Nanobody substitutions against 2-iminobutanoate/2-iminopropanoate deaminase

The target is 2-iminobutanoate/2-iminopropanoate deaminase: MKLIYTDQAPAAVGPYSQAVQLSNGFLYISGQLGFDPKTMVLGTDIQTQASQVLANINAILIAANYNKNNVVKTTILLKDINDFSVVNEVYETFFGLHKPARSTFAVKDLPKAGLVEIEIIAFK

The starting binder is a nanobody (VHH) of 122 residues: QVQLQESGGGSVQPGGSLTLSCAASGYTFRLYSMGWFRQAPGKENEGVAAISGSGGYTTYADSVKGRFTISRDNAKDTVYLRMNSLKPEDTAIYYCASGFFYSGSPEEYEYWGQGTQVTVSS

Backbone model:
């Protein structure tokens, strides 16, 4: 089991890793919020946060020698279900023709007043 | 196919102003971040300003803060760089660039324009 770290995504500030890689080829990426990893400033709107979430995920994938086409499951957590269409548009642009399995639902609150959080399972 | 076309370059005296424009086509412009970069003779490509797709993030190089303003009009698929208080050291070829992720680093940008010359002569 290998713990993944990159300074190109927000540092883990608690009892978790950015990702955990198993020897069988599975990679589990912790739910990402829309923080700029350099400044730790949260994006000011849902589109900015969604794009930054995917940037953070992509940085972690690269650090583990995976890419977005290795993603098999995504889970999208929304503060407000009405943001789904905006998040979906950003998500579709990021993944392109790749279509991972997906769950999407609204939650009561996200950490640090986030509007969107996405967690990832990848496999290769 | 994605195309970026800069305009608005030219020659101006120190202290003058110019506004650069970059017209984009061939993709969903509003979902993409835009950056302005410049390259002076004998110098490395330098990030000048960047703006996220919705405008929620903006950043500037320290050398241009307070003088330059990046903005975008997503209805016209156009990004702007308003340059005030121009100095001779601002002389360079200015490039607009587009990338899905917001960044100040040129390697994160997928699409580049051909560049427009800005000359500030004393």
């Amino acid at each position: 089991m290998k713990l993944i770290y990159t300074d190109q995504a927000p540092a883990a500030v608690g009892p978790y890793s950015q990702a955990v890689q198993l020897s069988n080829g599975f990679l589990y990426i912790s739910g990402q919020l829309g923080f700029d990893p350099k400044t730790m400033v949260l994006g000011t709107d849902i589109q900015t946060q969604a794009s930054q979430v995917l940037a953070n995920i992509n940085a972690i994938l690269i650090a583990a020698n995976y890419n977005k086409n290795n993603v098999v499951k995504t889970t999208i957590l929304l503060k407000d279900i009405n943001d789904f269409s905006v998040v979906n548009e950003v998500y579709e642009t990021f993944f392109g023709l790749h279509k991972p399995a997906r769950s999407t639902f609204a939650v009561k609150d996200l950490p640090k007043a986030g509007l969107v959080e996405i967690e990832i399972i990848a496999f290769k | 196919q994605v195309q970026l076309q800069e305009s608005g370059g030219g020659s101006v005296q120190p202290g003058g102003s110019l506004t650069l424009s970059c017209a984009a086509s061939g993709y969903t412009f509003r979902l993409y971040s835009m950056g302005w970069f410049r390259q002076a003779p004998g110098k490395e490509n330098e990030g000048v300003a960047a703006i996220s797709g919705s405008g929620g993030y903006t950043t500037y190089a320290d050398s241009v803060k307070g003088r330059f303003t990046i903005s975008r009009d997503n209805a016209k698929d156009t990004v702007y760089l308003r340059m005030n208080s121009l100095k001779p050291e601002d002389t360079a070829i200015y490039y607009c660039a587009s990338g899905f992720f917001y960044s100040g680093s040129p390697e994160e940008y997928e699409y580049w324009g051909q560049g427009t010359q800005v000359t500030v002569s004393s």

Numbering runs sequentially along each chain and follows no antibody scheme. The site is mostly helical, taking in target residues from Gln47 to Asn58 and from Glu89 to Phe94, with an adjoining loop that includes Gly43, Thr44 and Asp45. At the start, the binder's CDR1 lies against Gln47, Glu89 and Thr93, its CDR2 meets the loop and the beginning of the following helix, and its CDR3 rests two phenylalanines on the helices. All structures and binding changes here are computational predictions, unconfirmed by measurement. Each variant is made from, and compared with, the best design so far, called the working design.

Arg30Gln changes a CDR1 residue that forms a salt bridge with target Glu89 and hydrogen bonds through its backbone to Gln47. The predicted effect on binding is strongly unfavorable. The variant has no reliable placement on the target. Glutamine is shorter and neutral, so losing the charge pair is a likely cause.

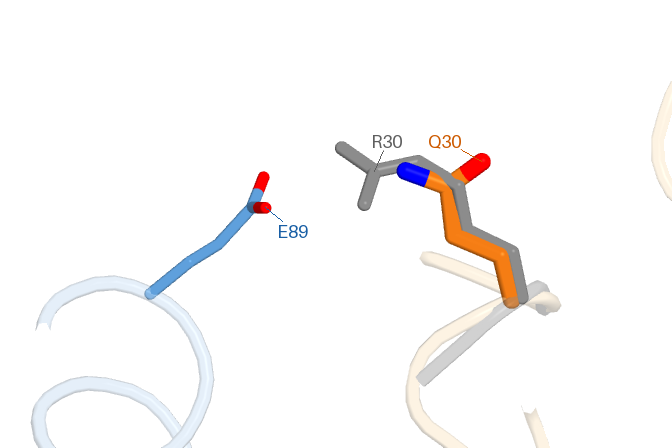
Arg30Gln laid onto the earlier design's pose near Glu89, with the old side chain gray, the new one orange and the target blue. In every panel, a dashed line is a polar contact in that particular model; the text counts only contacts that most of the models share.

Phe101Met replaces a CDR3 ring that sits against target Leu54, Ala55, Asn58 and Phe94. Modelled against the target, this variant shows a large loss in affinity. No dependable bound structure emerges, and a flexible methionine may cover this patch less reliably than a rigid ring.

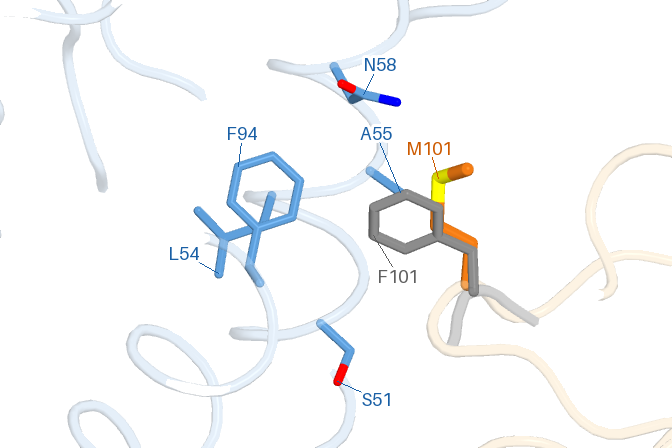
Phe101Met with target Ser51, Leu54, Ala55, Asn58 and Phe94.

Tyr57Gly removes a CDR2 side chain that hydrogen bonds to the target backbone at Gly34, Val41 and Gly43 and leans on Leu42, Gly43 and Thr48. With this substitution, the target is expected to be held more tightly, and the variant becomes the working design. Gly57 only grazes Thr48, but binder Ser52 now packs against that threonine and hydrogen bonds to it, while binder Gly56 gains a backbone-to-backbone hydrogen bond with target Thr44. For all its contacts, the tyrosine may have kept the rest of CDR2 from settling onto the target.

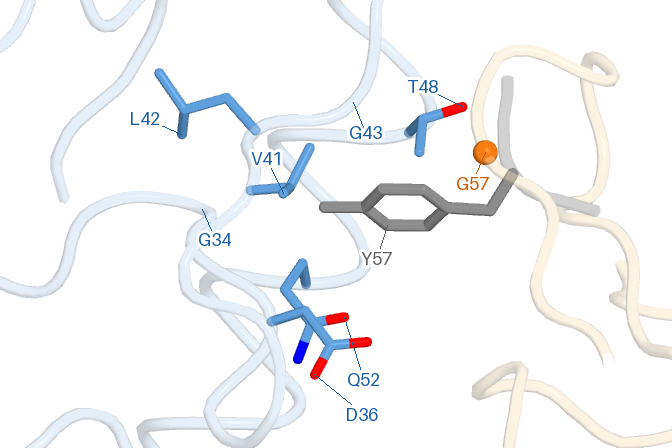
Tyr57Gly with target Gly34, Val41, Leu42, Gly43 and Thr48.

Leu31Phe enlarges a CDR1 residue that, in the working design, lightly brushes target Gln47, Glu89 and Thr93. The computed reading is probably a large loss in affinity. The binder's position becomes uncertain. Light contact need not mean spare room, and the ring may be too bulky here.

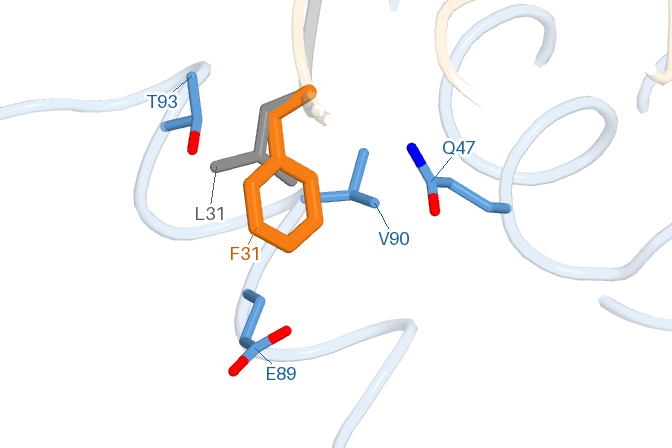
Leu31Phe with target Gln47, Glu89, Val90 and Thr93.

Gly53Ser adds a small polar side chain in CDR2, where the glycine just reaches target Gln47. The prediction rates the effect on binding as very unfavorable. No convincing complex forms, suggesting either tight space or a backbone shape that suits glycine.

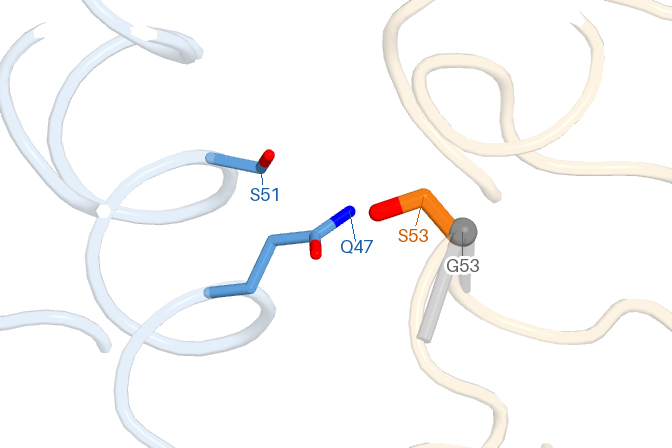
Gly53Ser laid onto the earlier design's pose, with target Gln47 and Ser51.

Phe101Met is tried with Gly57 in place, again replacing the ring that contacts target Leu54, Ala55, Asn58 and Phe94. Against the target, it gives about the same predicted affinity, and the working design keeps Phe101. The methionine lies against target Ser51, Gln52 and Ala55, while binder Phe100 picks up Ser51 and Leu54. This repacking may make up for the missing ring in this background.

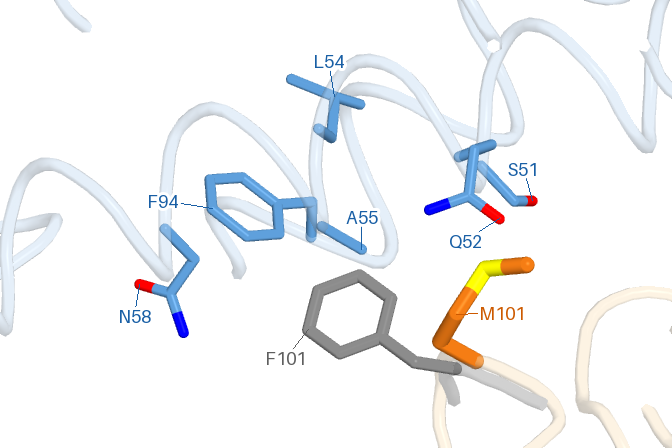
Phe101Met with target Ser51, Gln52, Leu54, Ala55, Asn58 and Phe94.

Gly53Phe puts an aromatic ring in place of the glycine that skims target Gln47. Should it be adopted, the target is predicted to be held far more weakly. The variant finds no settled orientation. As with serine, crowding or a disturbed CDR2 backbone is plausible.

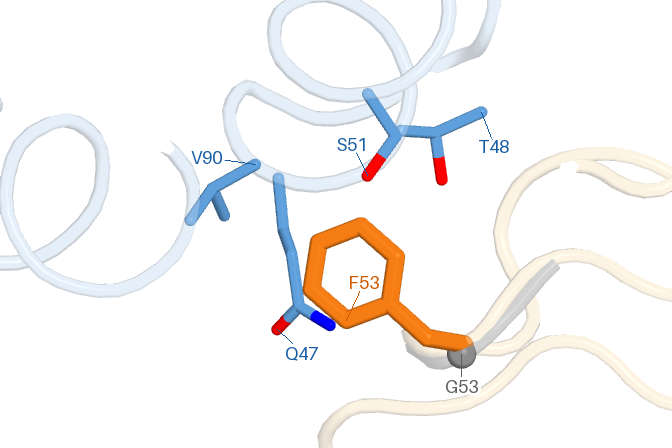
Gly53Phe laid onto the earlier design's pose, with target Gln47, Thr48, Ser51 and Val90.

Gly53Met places a flexible, nonpolar side chain at the same spot beside target Gln47. The modelling points to a probable large loss in affinity. Again the binder cannot be placed reliably. Small polar, aromatic and flexible replacements all fare alike, which suggests that having no side chain is what matters.

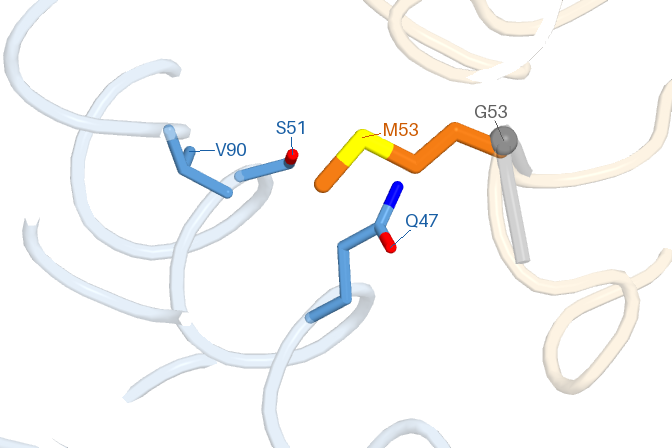
Gly53Met laid onto the earlier design's pose, with target Gln47, Ser51 and Val90.

Gly56Asn alters the CDR2 glycine whose backbone hydrogen bonds to target Thr44 and Thr48, including to the Thr44 backbone. Its computed effect on binding is strongly unfavorable. No trustworthy bound arrangement results. Asparagine can often stand in for glycine in turns, but here its side chain may prevent the close approach these bonds need.

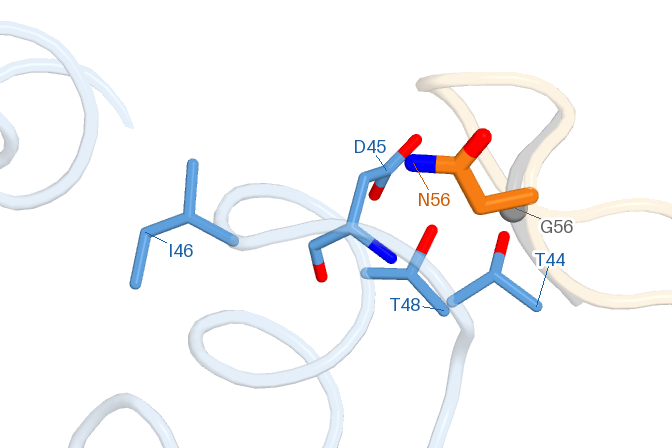
Gly56Asn laid onto the earlier design's pose, with target Thr44, Asp45, Ile46 and Thr48.

Tyr102Thr shortens a CDR3 residue in glancing contact with target Asp36, Thr48 and Gln52. Modelled against the target, the variant loses a great deal of affinity. Threonine makes no lasting contact with the target. The loss of such light contacts does not explain so large a drop, though a beta-branched residue might distort the loop carrying binder Phe100 and Phe101.

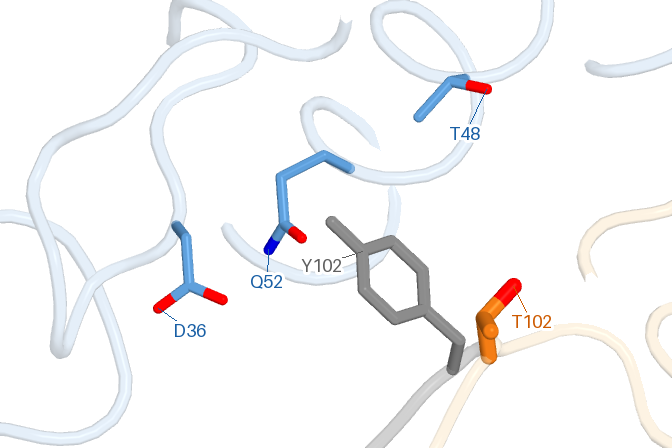
Tyr102Thr with target Asp36, Thr48 and Gln52.

Ser105Lys puts a long, positive side chain at a CDR3 position with no consistent target contact. With it, the target is expected to be held about equally tightly, so Ser105 stays. The lysine hydrogen bonds to target Gln8, outside the main site. A peripheral bond like this probably gains little over bonding to water.

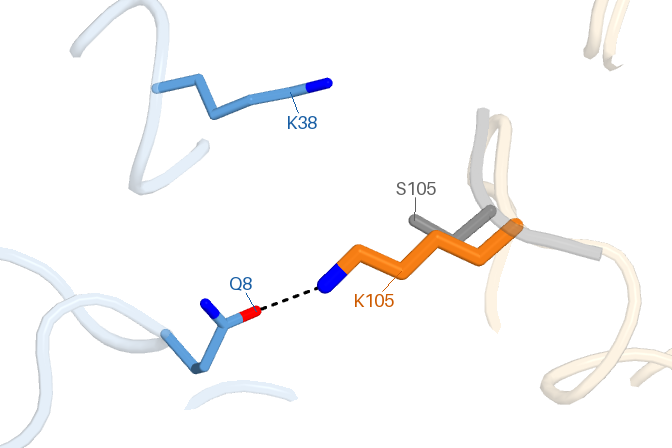
Ser105Lys with target Gln8 and Lys38.

Ser54Asp replaces a CDR2 serine that hydrogen bonds to target Asp45 and Thr48 and rests against Gln47. The likely result, going by the prediction, is a large loss in affinity. The complex is no longer well defined. Aspartate lacks the serine's hydrogen-donating hydroxyl and would bring a negative charge close to Asp45, and either could be responsible.

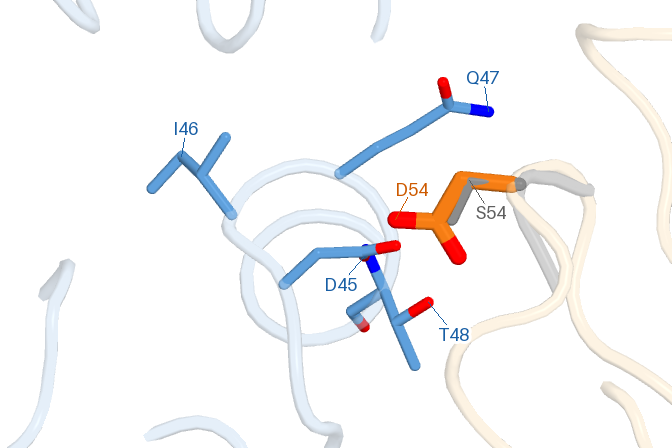
Ser54Asp laid onto the earlier design's pose, with target Asp45, Ile46, Gln47 and Thr48.

Gly56Asp introduces an acid at the glycine whose backbone bonds to target Thr44 and Thr48. The effect on binding is predicted to be very unfavorable. The variant has no dependable placement. Repulsion from target Asp45 may contribute, but neutral asparagine also fares badly, so losing glycine is the simpler explanation.

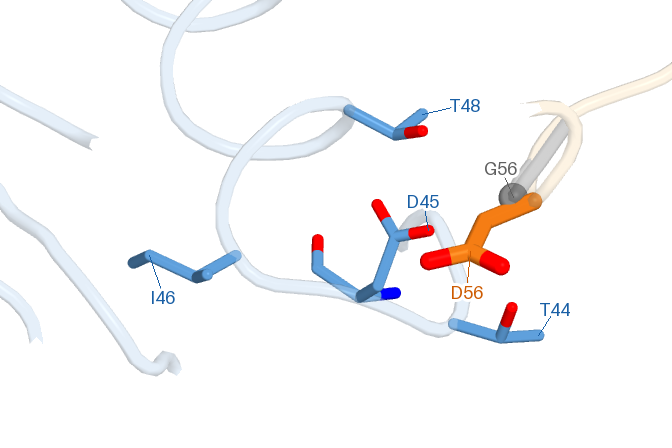
Gly56Asp laid onto the earlier design's pose, with target Thr44, Asp45, Ile46 and Thr48.

Tyr102Arg exchanges the tyrosine that brushes target Asp36, Thr48 and Gln52 for a long, basic residue. Against the target, this variant shows a computed gain in affinity, and it becomes the working design. Arg102 forms a salt bridge with target Asp36. Arginine appears to have the reach and charge to engage that acid, both of which threonine lacks.

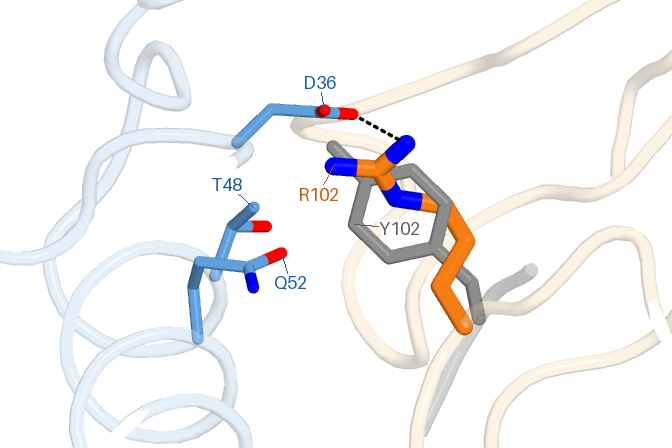
Tyr102Arg with target Asp36, Thr48 and Gln52.

Phe101Met is now made alongside Gly57 and Arg102, where the ring still lies on target Leu54, Ala55, Asn58 and Phe94. Should it be adopted, the target is expected to be held far more weakly. No reliable complex is found. Methionine's ability to stand in seems to depend on the surrounding binder sequence, and the contacts do not show why.

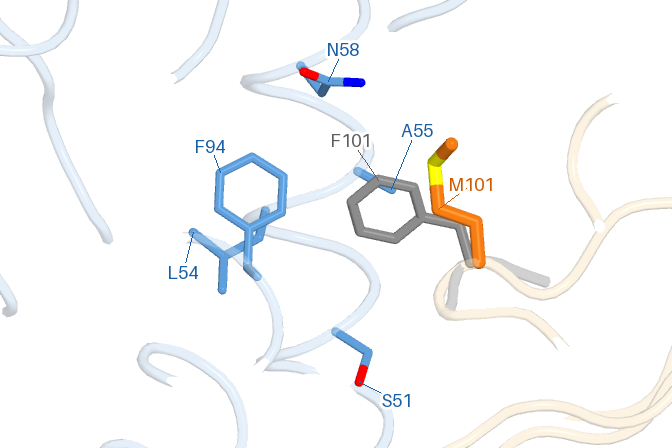
Phe101Met with target Ser51, Leu54, Ala55, Asn58 and Phe94.

Gly56Asp is also made with Arg102 present, at a glycine that retains its backbone bonds to target Thr44 and Thr48. The predicted reading is probably a large loss in affinity. The binder's placement is again uncertain, so the CDR3 salt bridge apparently cannot offset this change in CDR2.

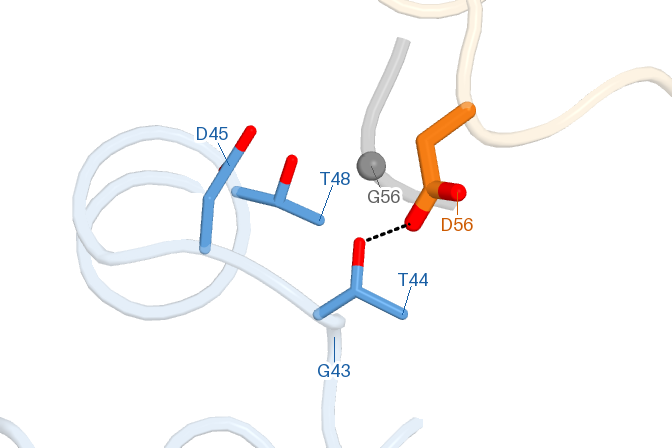
Gly56Asp with target Gly43, Thr44, Asp45 and Thr48.

The best design overall carries Tyr57Gly and Tyr102Arg. It has a confidently modelled interface and is predicted to bind far better than the start.

Its sequence is: QVQLQESGGGSVQPGGSLTLSCAASGYTFRLYSMGWFRQAPGKENEGVAAISGSGGGTTYADSVKGRFTISRDNAKDTVYLRMNSLKPEDTAIYYCASGFFRSGSPEEYEYWGQGTQVTVSS

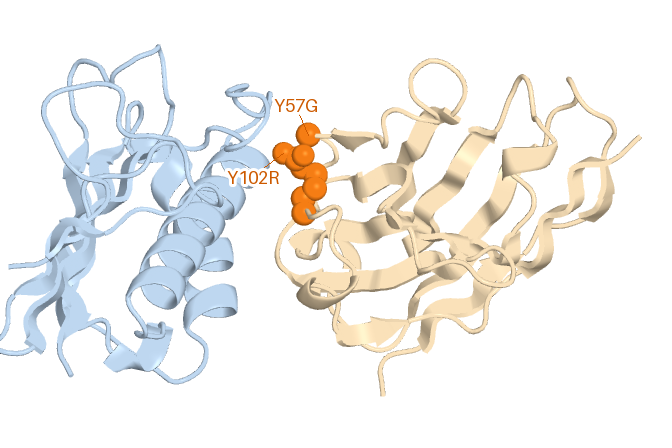
The whole final complex, with the target pale blue, the binder pale orange and the side chains that differ from the start as orange spheres.

Against this target, the predictions favor aromatic packing on the helices, supported by salt bridges. Binder Phe100 covers target Val90, Thr93 and Phe94, and binder Tyr32 rests on Thr93, though neither is varied here. Binder position 101 prefers phenylalanine over methionine, which at best matches it. Arginines at binder positions 30 and 102 pair with target Glu89 and Asp36 respectively, and the shorter, neutral residues tried there are disfavored. Binder Leu31 is better kept than enlarged to phenylalanine.

In CDR2, the predictions favor small residues that let the loop lie close to target Thr44, Asp45, Gln47 and Thr48: hydrogen-bonding serines at binder positions 52 and 54, and glycines at 53, 56 and 57. They argue against side chains at 53 or 56, an acid at 54 and the bulky tyrosine at 57, and they show no clear benefit from a lysine reaching beyond the site from position 105.